An antibody Fv against a DUF3368 domain-containing protein

The surface this antibody covers, on a DUF3368 domain-containing protein from a Chloroflexota bacterium, is chemically mixed. Helices present leucines alongside positively charged lysines and arginines, while nearby loops offer aspartates and exposed backbone for hydrogen bonding.

Target sequence: MTVVISNTTPFVGLSITGNFESLKTLFGEIKIPEAVYQEMIVAGATRPGAAEMLHGITNGWIRVEAVHPSNTLITLKVDLDDGEAEAIALALQTKADLVLLDERKARAKAKALGLDITGTVGIILLAHRKGLDVDVASALARLKEQGFRISDQLYQRVLRDANTDQADE

Starting binder: VH: EVKLDETGGGLVQPGRPMKLSCVASGFFPVSNARNWVRQSPEKGLEWVAQIGLDEGVVETYYSDSVKGRFTISRDDSKSSVYLQMNNLRVEDMGIYYCTGTTQQLMYWGQGTSVTVSS VL: DVVMTQTPLSLPVSLGDQASISCRSSQSLDPLVTKQLFRWYLQKPGQSPKVLIYKVSDRASGVPDRFSGSGSGTDFTLKISRVEAEDLGVYFCSQSFQNPITFGGGTKLEIK

Predicted complex (target, then binder):
């Protein structure tokens, strides 16, 4: 069984770009730690992605999982916020196949621990490669407007590829 | 089932090129890194090169002994990783393994033999 | 580079004996990273290395419980409580917590 763990930001990013359903299609089931549930559903119910996340929880494809108290979790929380630390700790606990993370320190820590990761941009690119109906150029433009960091080289390459496809019509 | 299959080894003269291929199956679609590791009686197990993918950006790393001569590449549409070896030397001889990680375990292929001899 | 030093290089045993193999790394990182990315492999004749123990002490699937791993910091040990013929081969430790990935020189477990 595939185990995918997510922090908050990928849900927000995919909601903003209109691609939230891609998470279900690509990964089937996603697990979130309690801290992510608290951040999105309890504290942030009006945030982008909160309604979609609650719907996913109700329909059973998003699962809230407890993270055991541990020295591992305490160590992670020295540099990371609760959602990030719990996502990484849960990934170690469950031997996760993939962790969805966008924040630079969290991504670096997960990589140093040998965890496989991707983020919001990577999910959009993966969805497109799998043939889902995703307008990558539009999605990346919206993420950039909302403050997501996207390398200029990647962004220009995506724009060039999208224009070439349209020009071939 | 996780599987890695290396091909492309054989006999080659010093100074000549060779390309190794590795086809992977059973790995989760998004993977951070693949490696080439070689084994010889003289040096044992020796890491050669690594290729990763981070948000669409390819990252490559090489051991000092092969830097400038070897190029690692990937084609995710074919689930494949390649090692282009140029200007081969006798000290490059050995069994070359492709490795990858899924579910936090590192898996190895069966290896492909590279013999560098006049 | 992190140097992985294995002792002994050759370990002759009789079947049924206990065996112990040591691995020392020239450095370590924080304990979580070090533990997560330290592994033992067994290479049987004519085969590729196969993971035996990961995370210092966790047995890979199908590995019998006569194998145990322990250690922390820079010092790690693999023990076999009763050696069987199928256990013969070359054992390697490895680290991947710091690039480049490095391996011990190997310990050949063989019959006296």
């Amino acid at each position: 069984m595939t185990v995918v763990i997510s922090n908050t930001t990928p849900f927000v990013g995919l909601s903003i770009t209109g691609n939230f359903e891609s998470l279900k299609t690509l990964f089937g089931e996603i697990k979130i730690p309690e801290a992510v549930y608290q951040e999105m559903i309890v504290a942030g119910a009006t945030r982008p992605g909160a309604a979609e996340m609650l719907h996913g929880i109700t329909n059973g494809w998003i699962r809230v999982e407890a993270v055991h108290p541990s020295n591992t979790l305490i160590t992670l929380k020295v540099d990371l916020d609760d959602g990030e630390a719990e996502a990484i700790a849960l990934a170690l606990q469950t031997k996760a196949d993939l962790v969805l993370l966008d924040e630079r320190k969290a991504r670096a820590k997960a990589k140093a621990l040998g965890l496989d990761i991707t983020g919001t941009v990577g999910i959009i690119l993966l969805a497109h490669r799998k043939g889902l109906d995703v307008d990558v150029a539009s999605a990346l433009a919206r993420l950039k407007e909302q403050g997501f960091r996207i390398s200029d080289q990647l962004y220009q390459r995506v724009l060039r590829d999208a224009n070439t496809d349209q020009a071939d019509e | 089932e996780v599987k890695l299959d290396e091909t492309g080894g054989g006999l080659v003269q010093p100074g000549r090129p060779m390309k190794l291929s590795c086809v992977a199956s059973g790995f989760f679609p998004v993977s951070n890194a693949r490696n080439w590791v070689r084994q010889s009686p003289e040096k044992g197990l020796e890491w050669v090169a690594q290729i990763g993918l981070d948000e669409g950006v390819v990252e490559t790393y090489y051991s000092d002994s092969v830097k400038g001569r070897f190029t690692i590449s990937r084609d995710d549409s074919k689930s494949s990783v390649y090692l282009q070896m140029n200007n081969l030397r006798v000290e490059d001889m050995g069994i070359y393994y492709c490795t990858g990680t899924t579910q936090q375990l590192m898996y190895w292929g069966q290896g492909t033999s590279v013999t560098v001899s006049s | 580079d992190v140097v992985m030093t294995q002792t002994p290089l050759s370990l002759p045993v009789s079947l049924g004996d206990q065996a112990s193999i040591s691995c020392r790394s020239s450095q370590s990182l924080d304990p979580l990273v070090t533990k997560q990315l330290f592994r033992w492999y067994l290479q049987k004749p004519g085969q590729s290395p196969k993971v035996l123990i990961y995370k210092v002490s966790d047995r890979a699937s199908g590995v019998p419980d006569r194998f145990s791993g322990s250690g922390s910091g820079t010092d790690f040990t693999l023990k076999i409580s009763r050696v069987e013929a199928e256990d013969l081969g070359v054992y390697f430790c490895s680290q991947s917590f710091q690039n480049p990935i490095t391996f011990g020189g190997g310990t050949k477990l063989e019959i006296k």

Residues are numbered sequentially along each chain, not by an antibody numbering scheme. All structures and binding effects here are computed estimates that experiments would have to confirm. Each mutant is made from, and compared with, the best design so far, called the baseline.

For this binder, changing heavy-chain glycine 56 to proline and light-chain leucine 32 to isoleucine is predicted to hinder binding severely. In the baseline, Gly56 grazes target Leu125 and Arg157, and Leu32 rests against target Thr72, Leu92 and Leu113. The mutant cannot be placed reliably on the target, so its contacts offer no explanation, although proline may restrict the loop's backbone.

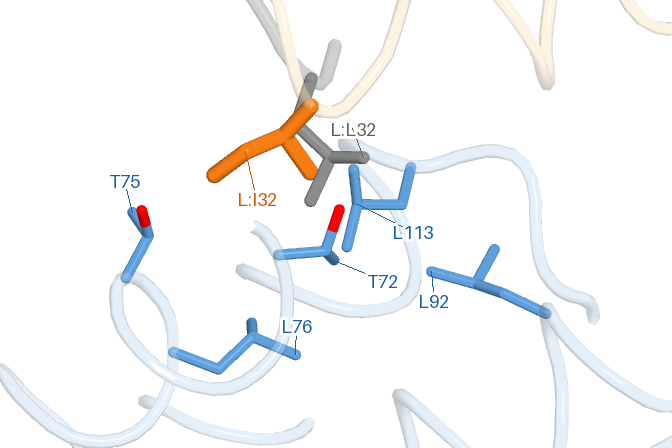
Light-chain leucine 32 to isoleucine near target Thr72, Leu92 and Leu113, with the old side chain gray, the new one orange and target residues blue. These views use one predicted model apiece and draw its polar contacts as dashes; a bond that most other predictions lack is treated as absent in the text.

Carrying heavy-chain threonine 101 to valine and light-chain leucine 37 to valine, the binder forms a much weaker predicted interaction than the baseline. Locally little changes: Val101 still skims target Asp116, and Val37 still meets target Leu113. The whole binder shifts, however, and heavy-chain Phe28 and Val30 lose hydrophobic contacts, which may explain the cost.

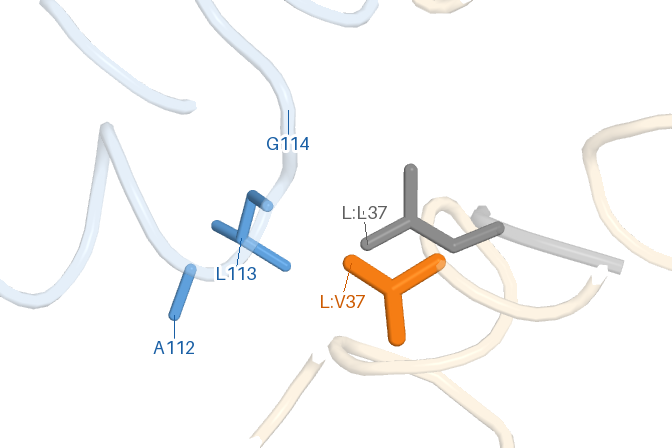
Light-chain leucine 37 to valine beside target Ala112, Leu113 and Gly114.

With heavy-chain glutamate 55 to methionine and light-chain leucine 32 to isoleucine in place, the binder is predicted to underperform the baseline. Glu55, in CDR-H2, forms a salt bridge with target Arg107 and hydrogen bonds to the target backbone at Gly119, Val121 and Gly122. Methionine fills the site without those bonds, suggesting that packing alone is insufficient there. Ile32 also loses target Leu92 and Leu113.

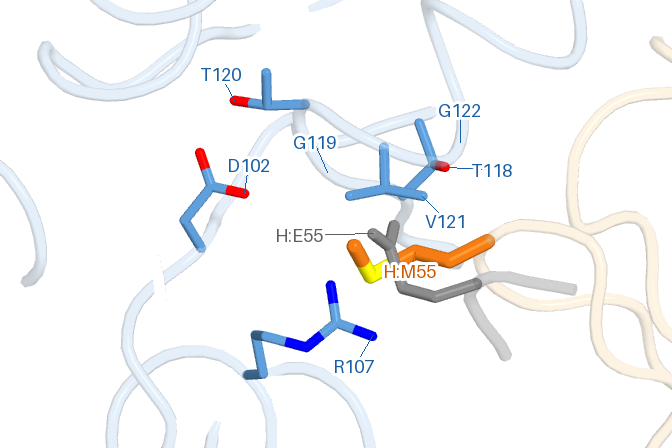
Heavy-chain glutamate 55 to methionine among target Arg107, Gly119, Val121 and Gly122.

Predicted engagement of the target by the mutant with heavy-chain alanine 33 to arginine and threonine 102 to lysine intensifies. Ala33, in CDR-H1, has no lasting contact, whereas the longer arginine donates a hydrogen bond to the backbone of target Gly114. Lys102, like the threonine, only brushes target Asp97. Arginine seems the likelier contributor, but neither is tested alone. Both enter the baseline.

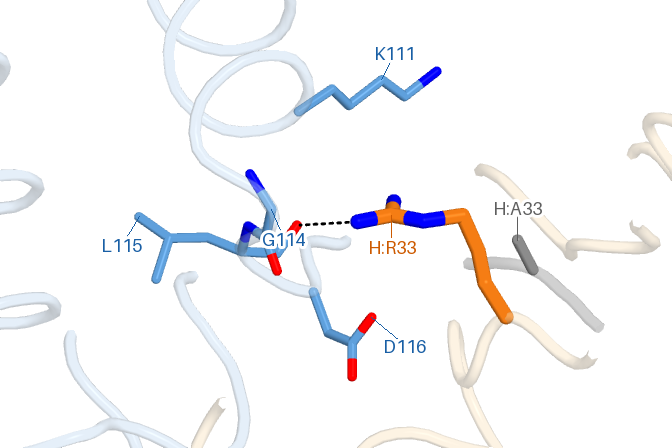
Heavy-chain alanine 33 to arginine near target Lys111, Gly114 and Leu115.

Changing heavy-chain aspartate 54 to threonine and threonine 101 to aspartate is expected to hinder binding. Asp54 forms salt bridges with target Arg107 and Lys111, and neutral threonine hardly reaches either. Asp101 finds no stable partner. Removing a negative charge from this basic patch is a plausible cause.

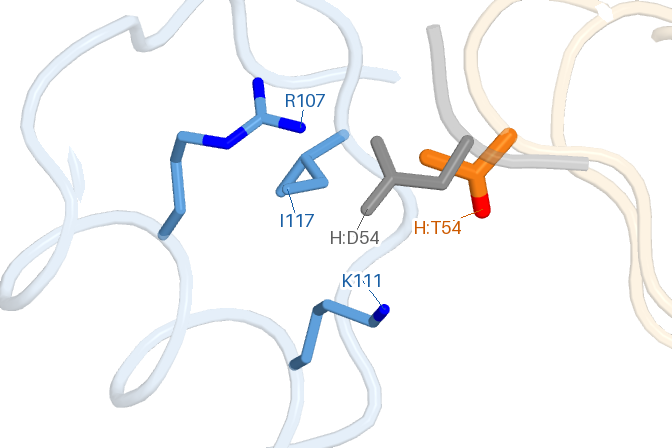
Heavy-chain aspartate 54 to threonine beside target Arg107 and Lys111.

Carrying heavy-chain phenylalanine 28 to arginine and arginine 33 to glutamine, the binder forms a weaker modelled interaction than the baseline. Phe28 lies against target Thr2, Phe27 and Leu98. Arginine hydrogen-bonds to Thr2 but leaves the two hydrophobic residues, which are poor company for a charge. The shorter Gln33 also loses the bond to target Gly114.

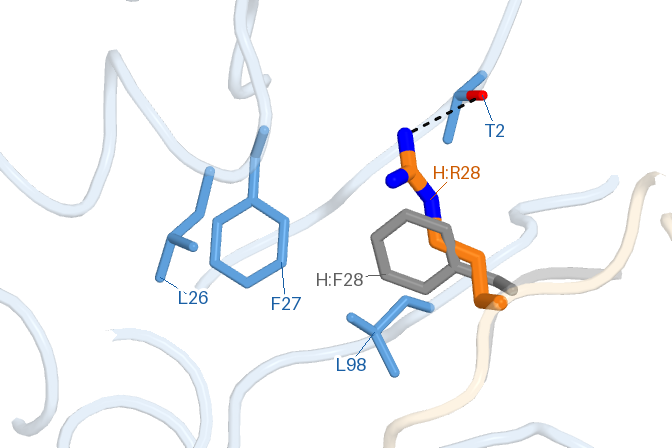
Heavy-chain phenylalanine 28 to arginine near target Thr2, Phe27 and Leu98.

With heavy-chain glutamate 55 to tyrosine and glutamine 103 to tryptophan, the binder is predicted to fall short of the baseline. Tyrosine hydrogen-bonds to target Arg107 but, like methionine, gives up the salt bridge and backbone bonds. Trp103 stays against target Lys95 and adds a hydrogen bond to target Asp97, apparently too little to compensate.

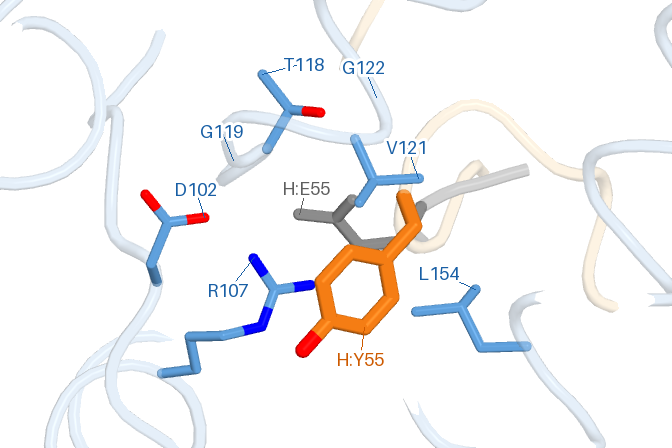
Heavy-chain glutamate 55 to tyrosine among target Arg107, Val121 and Leu154.

With heavy-chain glutamate 55 to glutamine and light-chain proline 100 to serine, computed engagement of the target strengthens. Glutamine loses the salt bridge too, but keeps the backbone bonds to target Gly119, Val121 and Gly122. Being neutral, it probably also relieves repulsion from nearby target Asp102. Neither proline nor serine makes steady contact, though an indirect effect is possible. Both substitutions are carried forward.

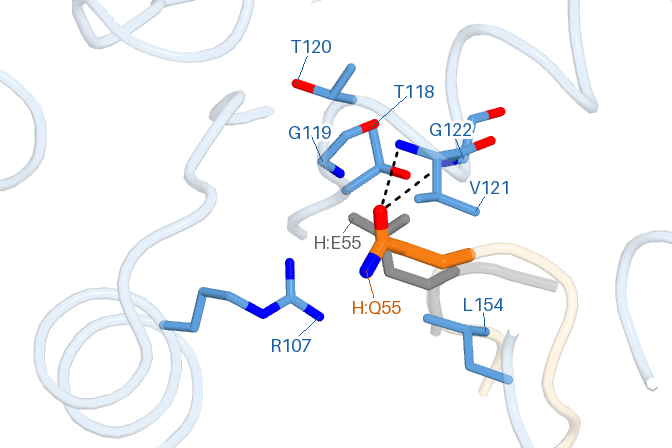
Heavy-chain glutamate 55 to glutamine beside target Gly119, Val121 and Gly122.

For this binder, heavy-chain glutamine 104 to glutamate with light-chain leucine 32 to isoleucine is predicted to be roughly binding-neutral. Glu104 remains against target Lys95 but loses a hydrogen bond to the backbone of target Leu92, since a carboxylate cannot donate one. Ile32 keeps target Thr72, Leu76 and Leu113 and adds Thr75. Small effects may cancel, and the baseline stands.

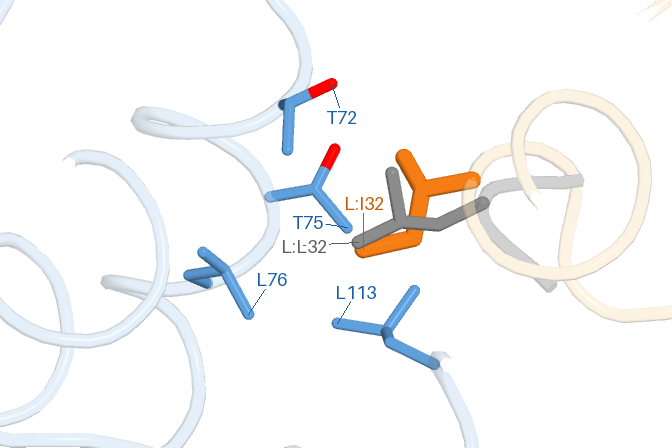
Light-chain leucine 32 to isoleucine among target Thr72, Thr75, Leu76 and Leu113.

Carrying heavy-chain glycine 56 to proline and light-chain leucine 32 to asparagine, the binder is expected to interact more weakly than the baseline. Proline gains packing against target Leu154, Arg157 and Val158, but its neighbour Gln55 loses the bond to target Gly119. Polar Asn32 hydrogen-bonds to target Thr72 while abandoning Leu76 and Leu113. Either loss could be responsible.

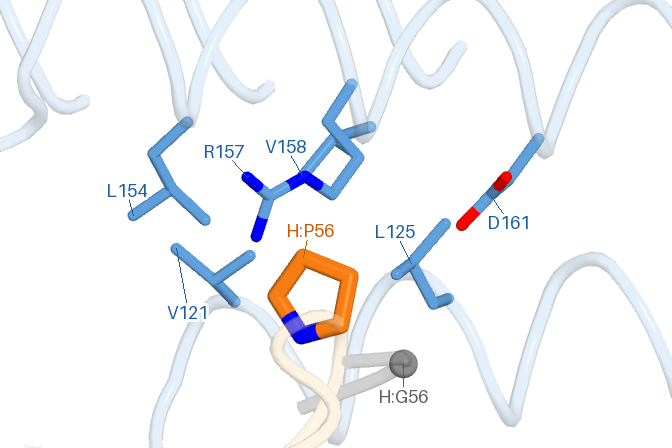
Heavy-chain glycine 56 to proline near target Leu154, Arg157 and Val158.

With heavy-chain serine 31 to lysine and aspartate 54 to alanine in place, the binder is predicted to underperform the baseline by a wide margin. No dependable binding geometry emerges. Ser31 only grazes target Asp116 in the baseline, whereas Asp54 holds salt bridges to target Arg107 and Lys111 that alanine cannot make. Their loss is a likely cause, though the added lysine may contribute.

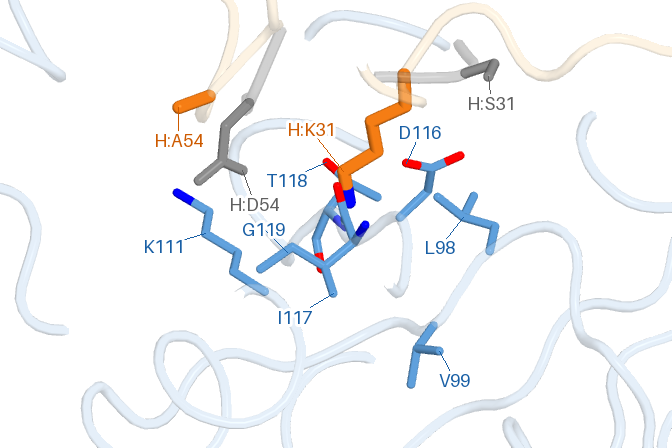
Heavy-chain serine 31 to lysine and aspartate 54 to alanine, laid onto the baseline's pose near target Lys111 and Asp116.

Predicted engagement by the mutant with heavy-chain glycine 52 to glutamate and light-chain leucine 37 to isoleucine intensifies. Where glycine has no regular partner, Glu52 forms a salt bridge with target Lys111, plausibly reinforcing heavy-chain Asp54. Ile37 leaves target Leu113 and just touches Ala112, while heavy-chain Pro29 takes over from Phe28 on target Thr2, Phe27 and Leu98. These effects cannot be separated, and both substitutions join the baseline.

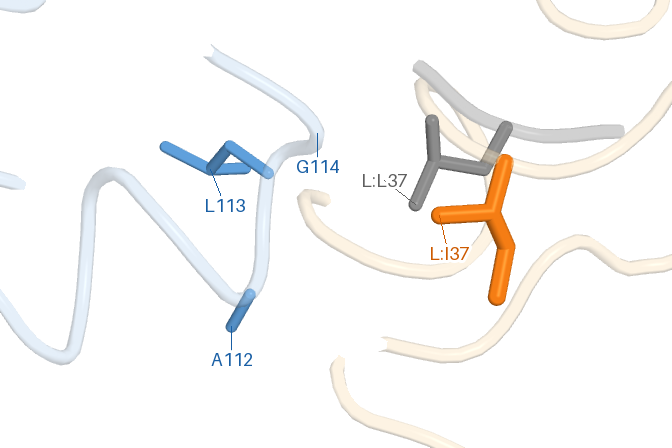
Light-chain leucine 37 to isoleucine beside target Ala112, Leu113 and Gly114.

Changing heavy-chain lysine 102 to asparagine and light-chain tyrosine 54 to serine is predicted to hinder binding greatly. Tyr54, a framework residue, hydrogen-bonds to target Lys95, which the short serine does not reach. Asn102 loses a marginal contact with target Asp97, and CDR-H1 contacts loosen too. The damage may therefore extend beyond the substituted sites.

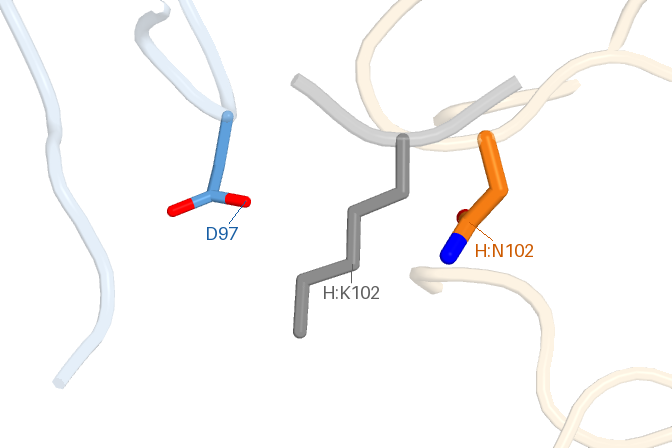
Heavy-chain lysine 102 to asparagine near target Asp97.

Carrying heavy-chain glutamine 55 to aspartate and light-chain glutamine 98 to tyrosine, the binder forms a weaker computed interaction than the baseline. Aspartate restores the salt bridge with target Arg107, but returns a negative charge near target Asp102 and misses the backbone of Val121. Tyr98 rests on target Lys111 just as glutamine does. The result fits a preference for a neutral amide at heavy-chain position 55.

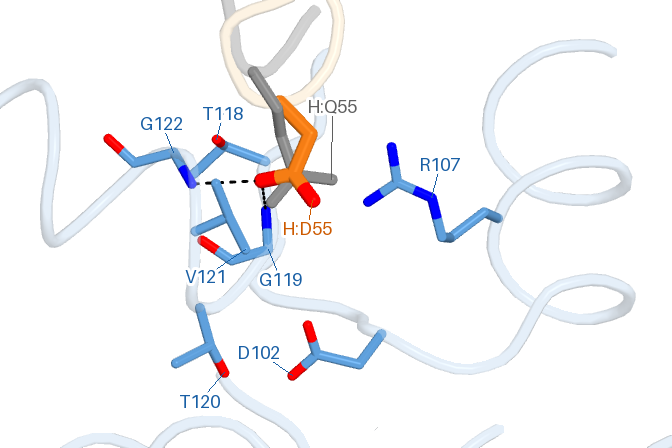
Heavy-chain glutamine 55 to aspartate among target Asp102, Arg107 and Val121.

With heavy-chain asparagine 32 to tryptophan and light-chain glutamine 36 to tyrosine in place, the binder is predicted to underperform the baseline. Asn32 lies against target Asp116, bonds to it through its own backbone, and also bonds to the backbone of target Ile117. Tryptophan keeps none of this, perhaps because it is too bulky. Tyr36 preserves the contacts with target Leu92 and Leu113.

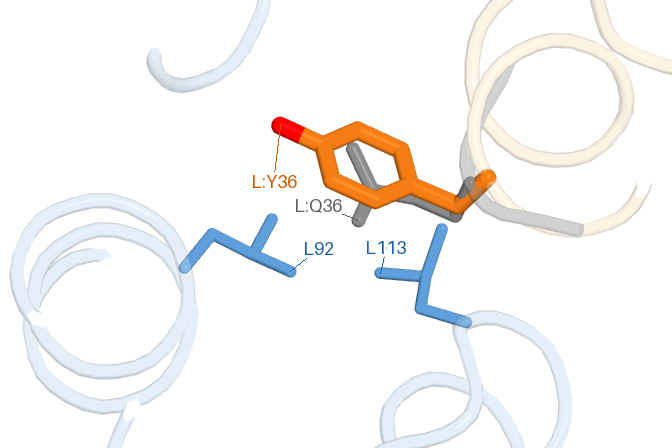
Light-chain glutamine 36 to tyrosine beside target Leu92 and Leu113.

The best design overall carries heavy-chain Arg33, Glu52, Gln55 and Lys102 with light-chain Ile37 and Ser100. It is predicted to bind far better than the start, and its interface is modelled with confidence.

Final binder: VH: EVKLDETGGGLVQPGRPMKLSCVASGFFPVSNRRNWVRQSPEKGLEWVAQIELDQGVVETYYSDSVKGRFTISRDDSKSSVYLQMNNLRVEDMGIYYCTGTKQQLMYWGQGTSVTVSS VL: DVVMTQTPLSLPVSLGDQASISCRSSQSLDPLVTKQIFRWYLQKPGQSPKVLIYKVSDRASGVPDRFSGSGSGTDFTLKISRVEAEDLGVYFCSQSFQNSITFGGGTKLEIK

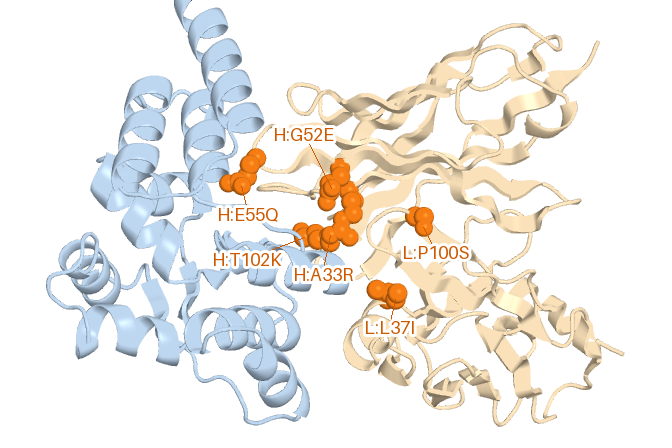
The final complex, with the target pale blue, the binder pale orange and side chains that differ from the start as orange spheres.

Against this target, the predictions favor acidic side chains at heavy-chain positions 52 and 54, facing the basic patch of target Arg107 and Lys111. At heavy-chain position 55 they favor glutamine, which bonds to the target backbone without bringing a like charge near target Asp102. Heavy-chain Asn32 and Arg33 supply further bonds to the target backbone, one from a compact side chain and the other from a long one.

Nonpolar residues appear to suit heavy-chain positions 28 to 30, around target Phe27 and Leu98, and light-chain position 32, against target Leu76 and Leu113. Light-chain Tyr54 provides the reach to bond with target Lys95. Because the substitutions come in pairs, the warnings are inferences: avoid removing the charge of heavy-chain Asp54, placing methionine, tyrosine or an acid at heavy-chain 55, putting proline at heavy-chain 56 or bulk at heavy-chain 32, and shortening light-chain Tyr54.